User: I have a nanobody designed against a DUF4183 domain-containing protein from Bacillales. How does it sit?

Target: MAEKTFVNNSPATLQMTIFIRQGNEPFNQDGTVSFTLNPGESLLVSFGDPQNMFLNGLLLFTIFNGDLYSKIQFVTVASSELDNLLNINNTITITKTNTDYVISGSNV

Starting nanobody: QVQLQESGGGLVQAGGSLRLSCAASGNTSDLAALGWYRQAPGKEREFVAAIQIFGITLYADSVKGRFTISRDNAKNTVYLQMNSLKPEDTAVYYCASSNGDYWGQGTQVTVSS

Predicted starting complex, target first:
């Protein structure tokens, strides 16, 4: 089992779906995990198994100011900026800017 | 490009039911979520319900428990089952993708008392 903390540093409730990598290659999928992050919430999420410990991406799905919003990010290249962000860090933080959500990583 | 085509609107008595369909065609691999908005005469458009590609749904409070959104991935079609309809549900219903990228032409729903 892998674990990551997801932090919603935004004023909106976020419906999150993370994509589990099958093995080590970014184009292989091993399913998804979905969870809700309320405003300001941190949640420790367990996923995968000893053979499937990495993420391939995420889907952010929410209603903000009455409008439907989504953001999807997929890793397509091993060791890309997104791959490192998702898989080197134990904490993923979602922050809202004026018109978008940005994803950042840290280790605590 | 994606085209969205609504169908299933019509006239129904209060307390009745109606099922709307939204068929997506074109480059549908870019669609993370599809949903429904509605607009009554003289009112602003309001969100009704949406479903994302893995089946997670969102509903406006005004329709929770009465409306159910579902998705048939093989047909690239989203359905809105509307039960216990009220005159205040009367509106043009629009299918739309998330982020406002694609919109259908709308289908009229009229609920008579």
């Amino acid at each position: 089992m892998a674990e990551k903390t997801f932090v919603n540093n935004s004023p909106a409730t976020l419906q999150m779906t993370i994509f589990i990598r099958q093995g080590n290659e970014p184009f292989n999928q091993d399913g998804t995990v979905s969870f809700t992050l309320n405003p300001g919430e941190s949640l420790l999420v367990s996923f995968g198994d000893p053979q499937n410990m990495f993420l391939n991406g995420l889907l952010l799905f929410t209603i903000f100011n009455g409008d439907l919003y989504s953001k999807i990010q997929f890793v397509t290249v091993a060791s890309s900026e997104l791959d490192n962000l998702l898989n080197i860090n134990n904490t993923i933080t979602i922050t809202k800017t004026n018109t978008d959500y940005v994803i950042s990583g840290s280790n605590v | 490009q994606v085209q969205l085509q609504e169908s299933g609107g019509g006239l129904v008595q209060a307390g009745g039911s109606l099922r709307l369909s939204c068929a997506a065609s074109g480059n549908t691999s870019d669609l993370a979520a599809l949903g429904w908005y509605r607009q009554a005469p003289g009112k602003e458009r309001e969100f009704v319900a949406a479903i994302q590609i893995f089946g997670i749904t969102l509903y406006a409070d005004s329709v929770k428990g009465r409306f159910t959104i579902s998705r048939d991935n093989a047909k690239n079609t989203v359905y809105l089952q509307m039960n216990s309809l009220k005159p205040e549900d009367t509106a043009v219903y629009y299918c739309a993708s998330s982020n406002g990228d694609y919109w259908g032409q709308g289908t009229q729903v009229t609920v008579s008392s």

Reply: All structures and binding changes here are computed predictions, not observations. Numbering runs sequentially along each chain, not by an antibody scheme.

The binder lies across the target's strands. Its A33 in CDR1 and A50, Q52, I56 and L58 in CDR2 surround target F61, with Q52 hydrogen-bonding to target T17 and binder F54 nearby. In CDR3, S98 and N99 hold the target's L68 to S70 stretch. From the framework, F47 covers target I63 and L68, Y37 bonds to the L68 backbone, and R45 forms a salt bridge with target D67.

User: Would Q52E+L58W strengthen the binder's grip?

Reply: No, it is predicted to weaken it greatly. Binder Q52 bonds to target T17, and L58 rests against target F61, T62 and I63, but the variant has no reliable pose. A charge beside F61 or an oversized ring could each be responsible.

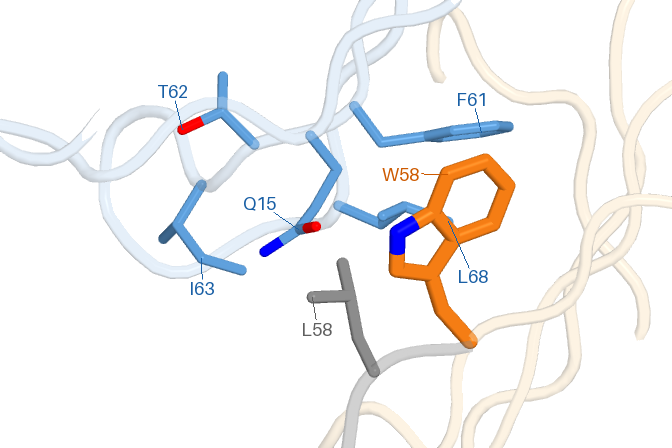
L58W near target F61, T62 and I63, with the old side chain gray, the new one orange and target residues blue. Throughout, dashed lines are the polar contacts of just the one model drawn; the text follows the consensus of the predictions, so the two can differ.

User: True or false: L58I alone would outperform the current lead.

Reply: False, it is expected to underperform badly. The model can no longer place the binder with confidence. Isoleucine is just as greasy as leucine but branches nearer the backbone, so shape probably matters against target F61 and I63.

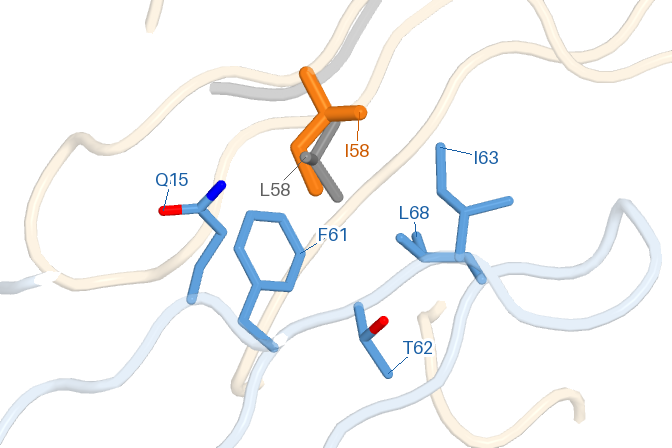
L58I laid onto the earlier pose, beside target F61, T62 and I63.

User: With L58D, is binding tightened or loosened?

Reply: Loosened sharply, by the look of the prediction, with no dependable pose. Aspartate would put a charge where leucine covers target F61 and I63, probably a costly place to shed water.

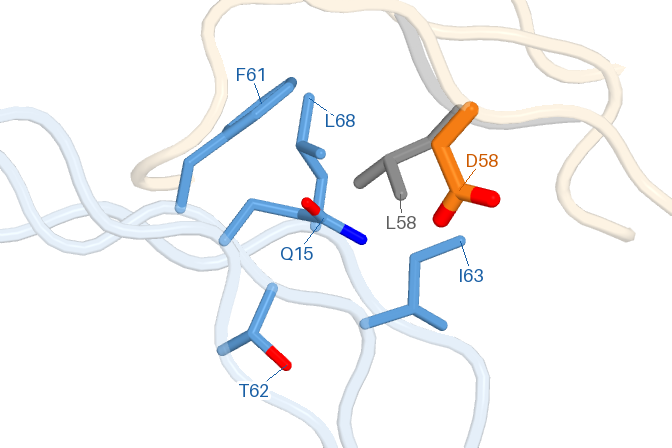
L58D overlaid on the earlier pose, with target F61, T62 and I63.

User: I'm deciding whether to order Q52N+F54L. Does it bind better or worse?

Reply: Better, as modelled, and it becomes the current lead. Binder N52 keeps target F61 but gives up L59 and the T17 hydrogen bond. L54 keeps target T17 while losing F19, T32 and L59.

Elsewhere, binder A32 meets target S70 and Y37 gains a bond to the target G66 backbone. Binder I56 leaves target Q15 and S34, and S98 trades its bond to S70 for simple contact. The smaller side chains may let the binder settle differently, though neither mutation can be credited alone.

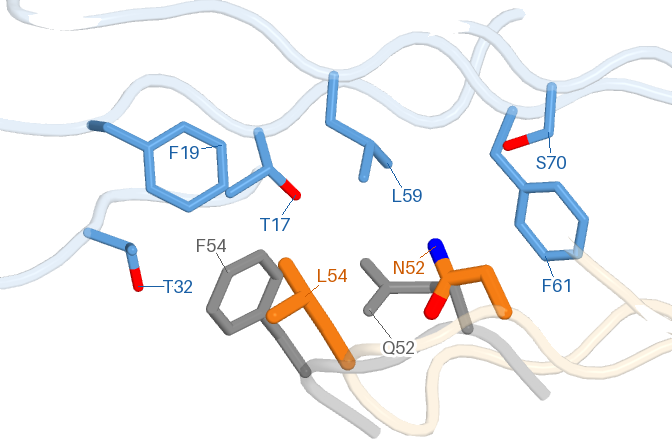
Q52N+F54L among target T17, F19, L59 and F61.

User: How would you describe the impact of I56T+S98T?

Reply: Strongly negative, the model suggests, and it finds no convincing pose. Binder I56 touches target F61, and S98 lies against target L68, Y69 and S70. Threonine might be too polar for the first site or too bulky for the second.

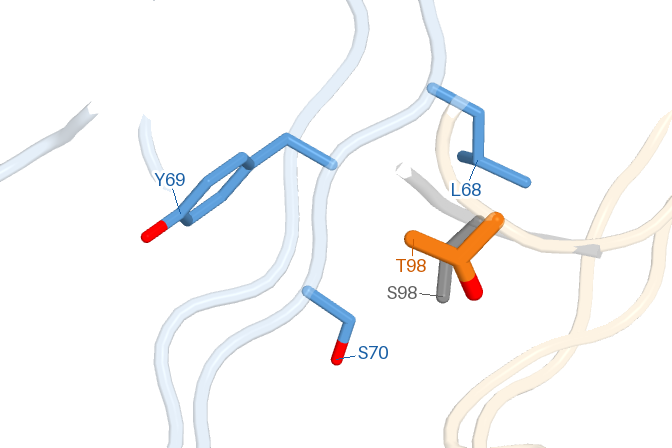
S98T beside target L68, Y69 and S70.

User: Would A50L+S98H hurt how the binder sticks?

Reply: Yes, it's predicted to hurt a great deal. Binder A50 nestles against target F61 and L68, with S98 also meeting L68. Both replacements are larger, so crowding may be why no clear pose emerges.

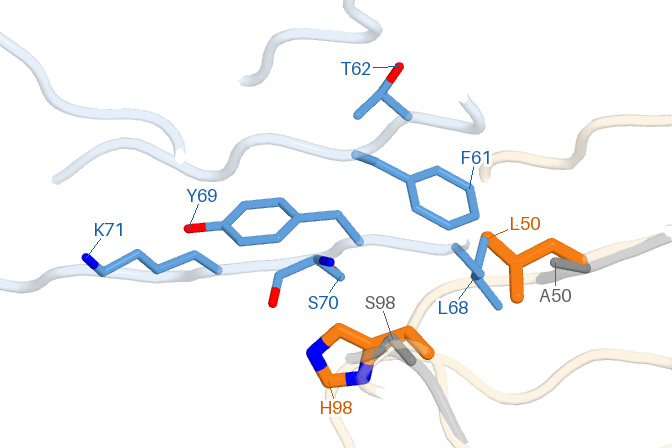
A50L+S98H laid onto the earlier pose, near target F61, L68 and S70.

User: Would I56E+L58P strengthen the grip?

Reply: No, the computed grip is far weaker, and the placement is uncertain. Both original side chains cover target F61, and L58 also reaches target Q15, T62 and I63. Glutamate brings charge to that patch, while proline could distort the binder's strand.

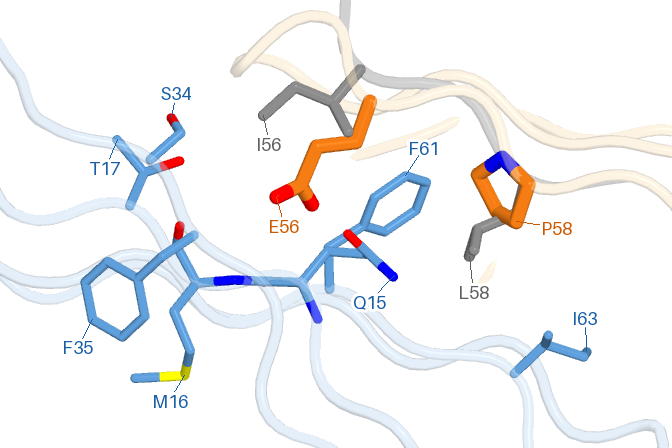
I56E+L58P overlaid on the earlier pose, with target Q15, F61 and I63.

User: True or false: L58S+N99V would outperform the current lead.

Reply: False, it is predicted to fall far behind, without a settled pose. Serine would leave much of binder L58's patch uncovered. Binder N99 bonds to the backbones of target L68 and S70, and valine's side chain cannot hydrogen-bond. Their separate effects are unknown.

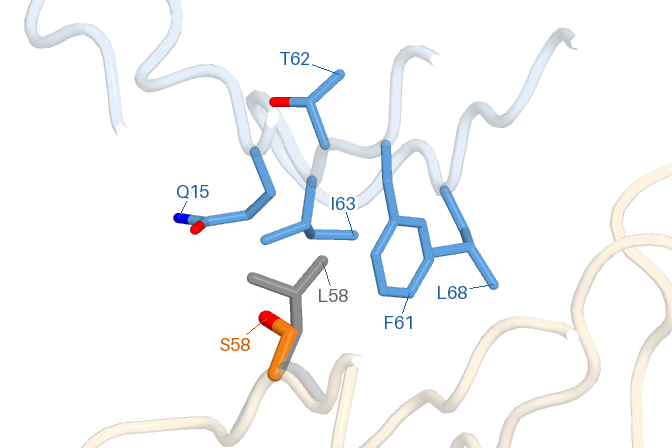
L58S laid onto the earlier pose, beside target Q15, F61 and I63.

User: Does N99S alone tighten or loosen binding?

Reply: It loosens it greatly in the model. Binder N99 pairs backbone to backbone with target L68, touches Y69 and bonds to the S70 backbone. Serine could in principle keep that pairing, so the contacts don't readily explain why no trustworthy pose remains.

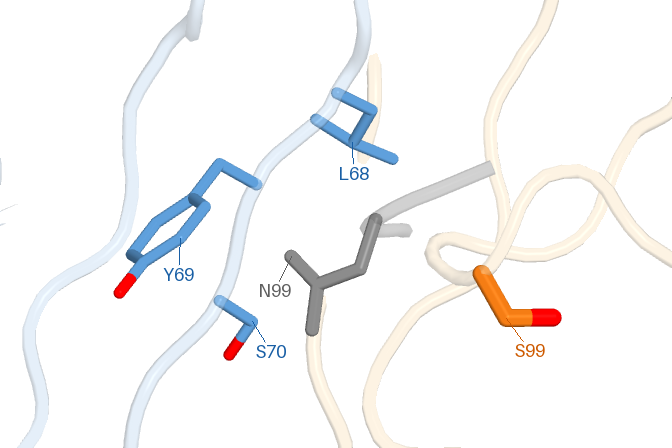
N99S next to target L68, Y69 and S70.

User: If I order G35M+L58H, should I expect better or worse binding?

Reply: Much worse, with no credible pose predicted. Binder G35 only grazes target L68 and may lack room for methionine. Histidine also puts a polar ring where binder L58 meets target F61 and I63.

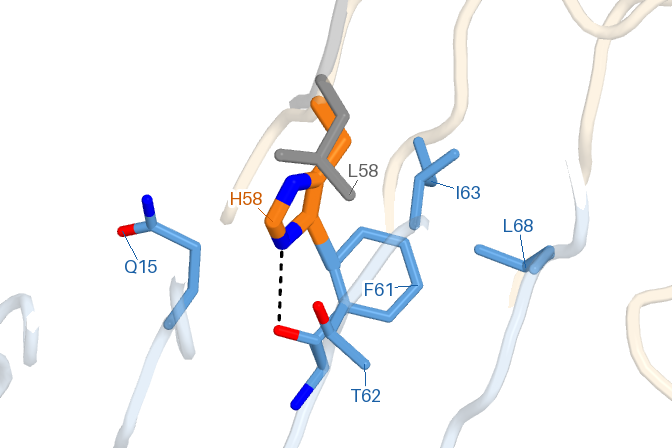
L58H beside target Q15, F61, T62 and I63.

User: What is the impact of I53T+S98A?

Reply: Most likely very negative, as the model cannot settle on a pose. Binder I53 just brushes target L59, while S98 lies along target L68 to S70. Losing the serine's hydroxyl or the isoleucine's greasy bulk could matter, but the pair doesn't say which.

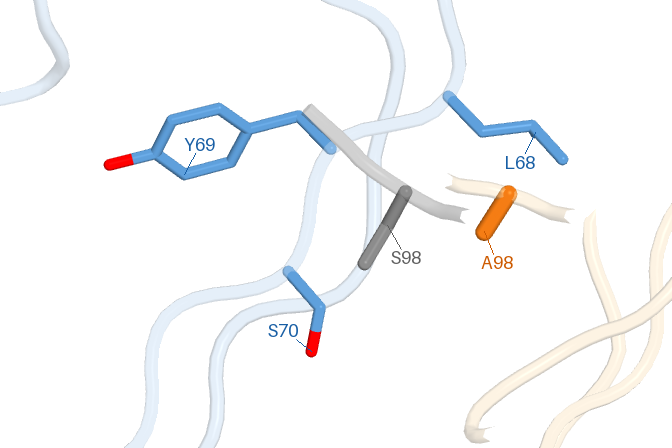
S98A with target L68, Y69 and S70.

User: Would L34P+S97L hurt binding?

Reply: Yes, severely, according to the prediction, and the docking becomes unreliable. Both binder residues have only glancing contact with target L68, so the trouble may be internal, with proline or added bulk disturbing the supports of CDR1 and CDR3.

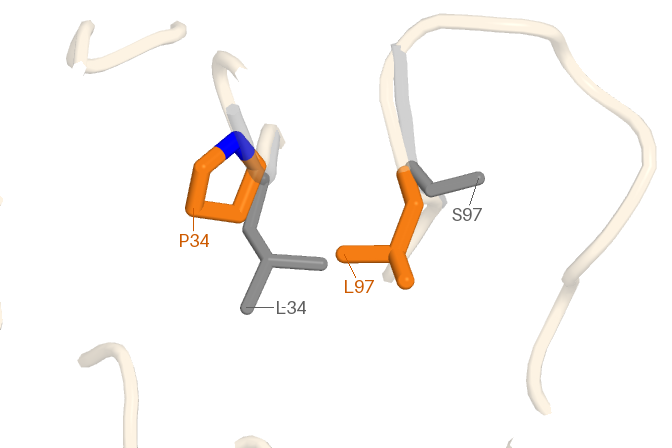
L34P+S97L laid onto the earlier pose, with no target residue close enough to draw.

User: Would N52L+S98E strengthen the grip?

Reply: No, it is expected to weaken it greatly, and the binder adopts a different pose. Binder position 52 leaves target F61 for I72 and F74. E98 only skims target S70 and I72, where serine lay against L68, Y69 and S70. The new greasy contacts apparently don't repay the lost arrangement.

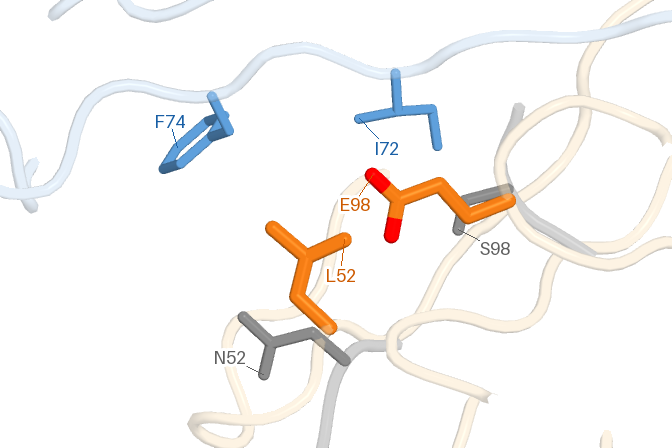
N52L+S98E near target I72 and F74, with the old binder laid onto the new pose.

User: True or false: D30G+G100N would outperform the current lead.

Reply: True in the model, so both mutations carry forward. Binder position 30 has no steady target contact before or after, and position 100 goes from none to a faint touch on target D67. That hardly explains the gain, which might come from altered loop shape or charge.

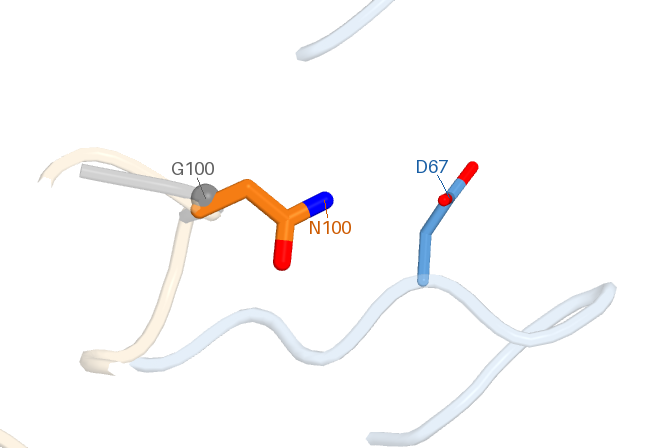
G100N near target D67.

User: With A32T, is binding tightened or loosened?

Reply: Tightened, by the look of the prediction, making this the current lead. Binder A32 merely rests against target S70, whereas threonine hydrogen-bonds to both its side chain and its backbone. Binder I53 also closes onto target L59. The added hydroxyl seems well placed for this polar spot.

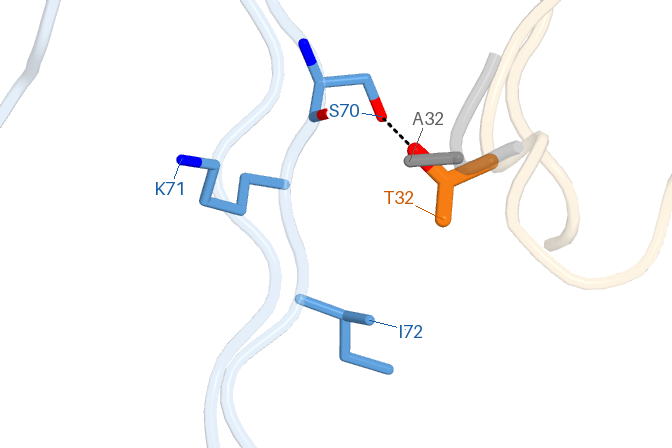
A32T beside target S70, K71 and I72.

User: Is N99G worth ordering as a better binder?

Reply: It is predicted to bind about the same, so the lead keeps N99. Glycine loses the bond to the target S70 backbone but retains the backbone pairing with target L68, which may be the part that matters. Serine's poor showing came in an earlier lead, before binder T32 held S70, so either that support or glycine's flexibility might account for the difference.

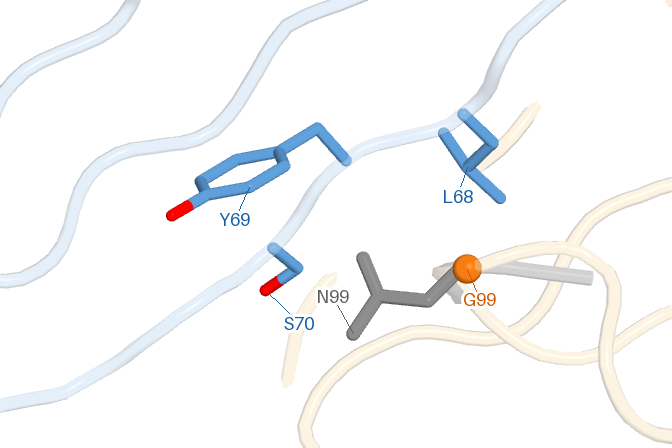
N99G alongside target L68, Y69 and S70.

User: How would you describe the impact of G35T+S98K?

Reply: Heavily negative, as computed, with no firm pose. Binder G35 sits at the fringe of target L68, and S98 fits against L68 and S70. A branched side chain or a long, charged one could crowd that region.

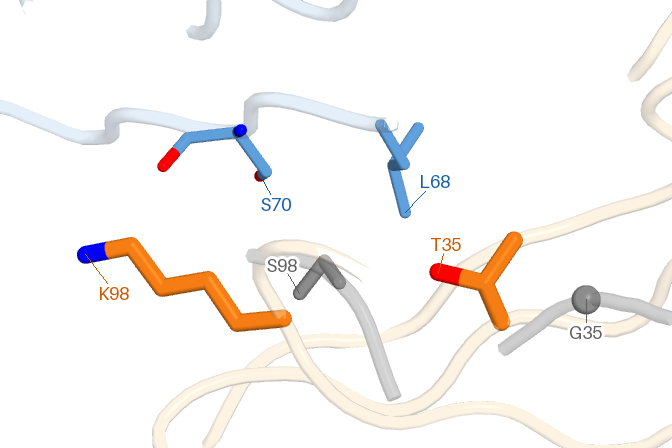
G35T+S98K near target L68 and S70.

User: Would S97F hurt how the binder sticks?

Reply: Yes, it's predicted to hurt. Serine lightly touches target L68, while phenylalanine finds no lasting target contact. Binder S98 picks up target Y69, but I53 loses target L59. The ring may nudge the loops without adding any grip itself.

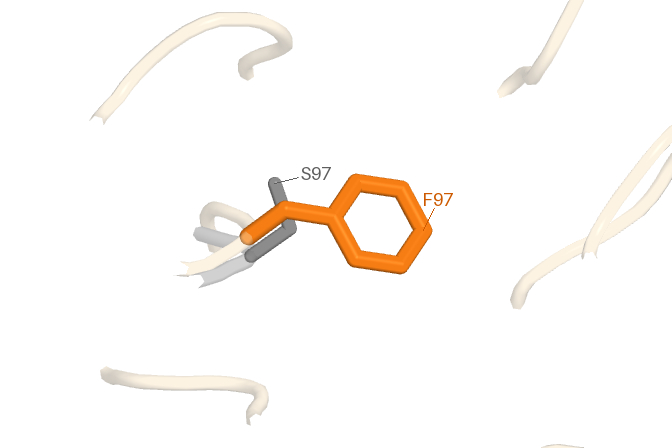
S97F, with no target residue close enough to draw.

User: Which design comes out best, and what does this target want?

Reply: The best carries D30G+A32T+Q52N+F54L+G100N. It is predicted to bind far better than the start, with a confidently modelled interface.

Final nanobody: QVQLQESGGGLVQAGGSLRLSCAASGNTSGLTALGWYRQAPGKEREFVAAINILGITLYADSVKGRFTISRDNAKNTVYLQMNSLKPEDTAVYYCASSNNDYWGQGTQVTVSS

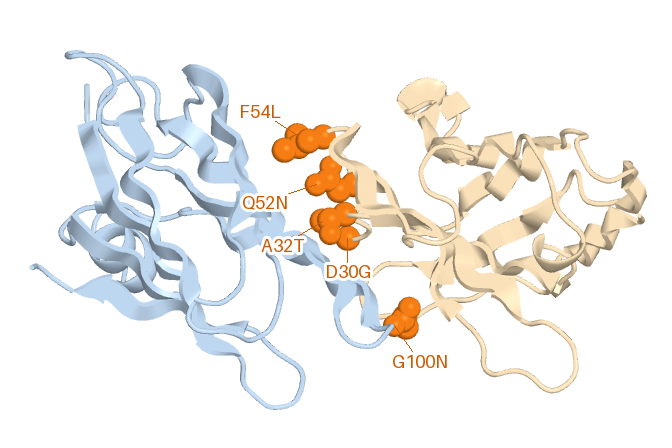
The whole final complex, with the target pale blue, the binder pale orange and side chains that differ from the start as orange spheres.

The predictions favor a close, mostly nonpolar fit around target F61 and I63, supplied by binder A33, F47, A50, I56 and especially L58, where even isoleucine fares badly. Beside these, they favor the smaller N52 and L54 as a pair, with I53 against target L59.

Along target G66 to S70, they favor hydrogen bonds: binder Y37 to the G66 and L68 backbones, the backbone of position 99 to L68, and a threonine at 32 to S70. Position 99 does as well with glycine as with asparagine in the final design, though serine does poorly in an earlier one. Small, polar S98 is worth keeping, although its replacements all come with a second mutation. G30 and N100 are favored together for unclear reasons.

They argue against replacing binder L58 or putting a bulky ring at 97 and, less certainly, against charge beside target F61, extra bulk at binder 35, 50 or 98, and proline in the binder's strands.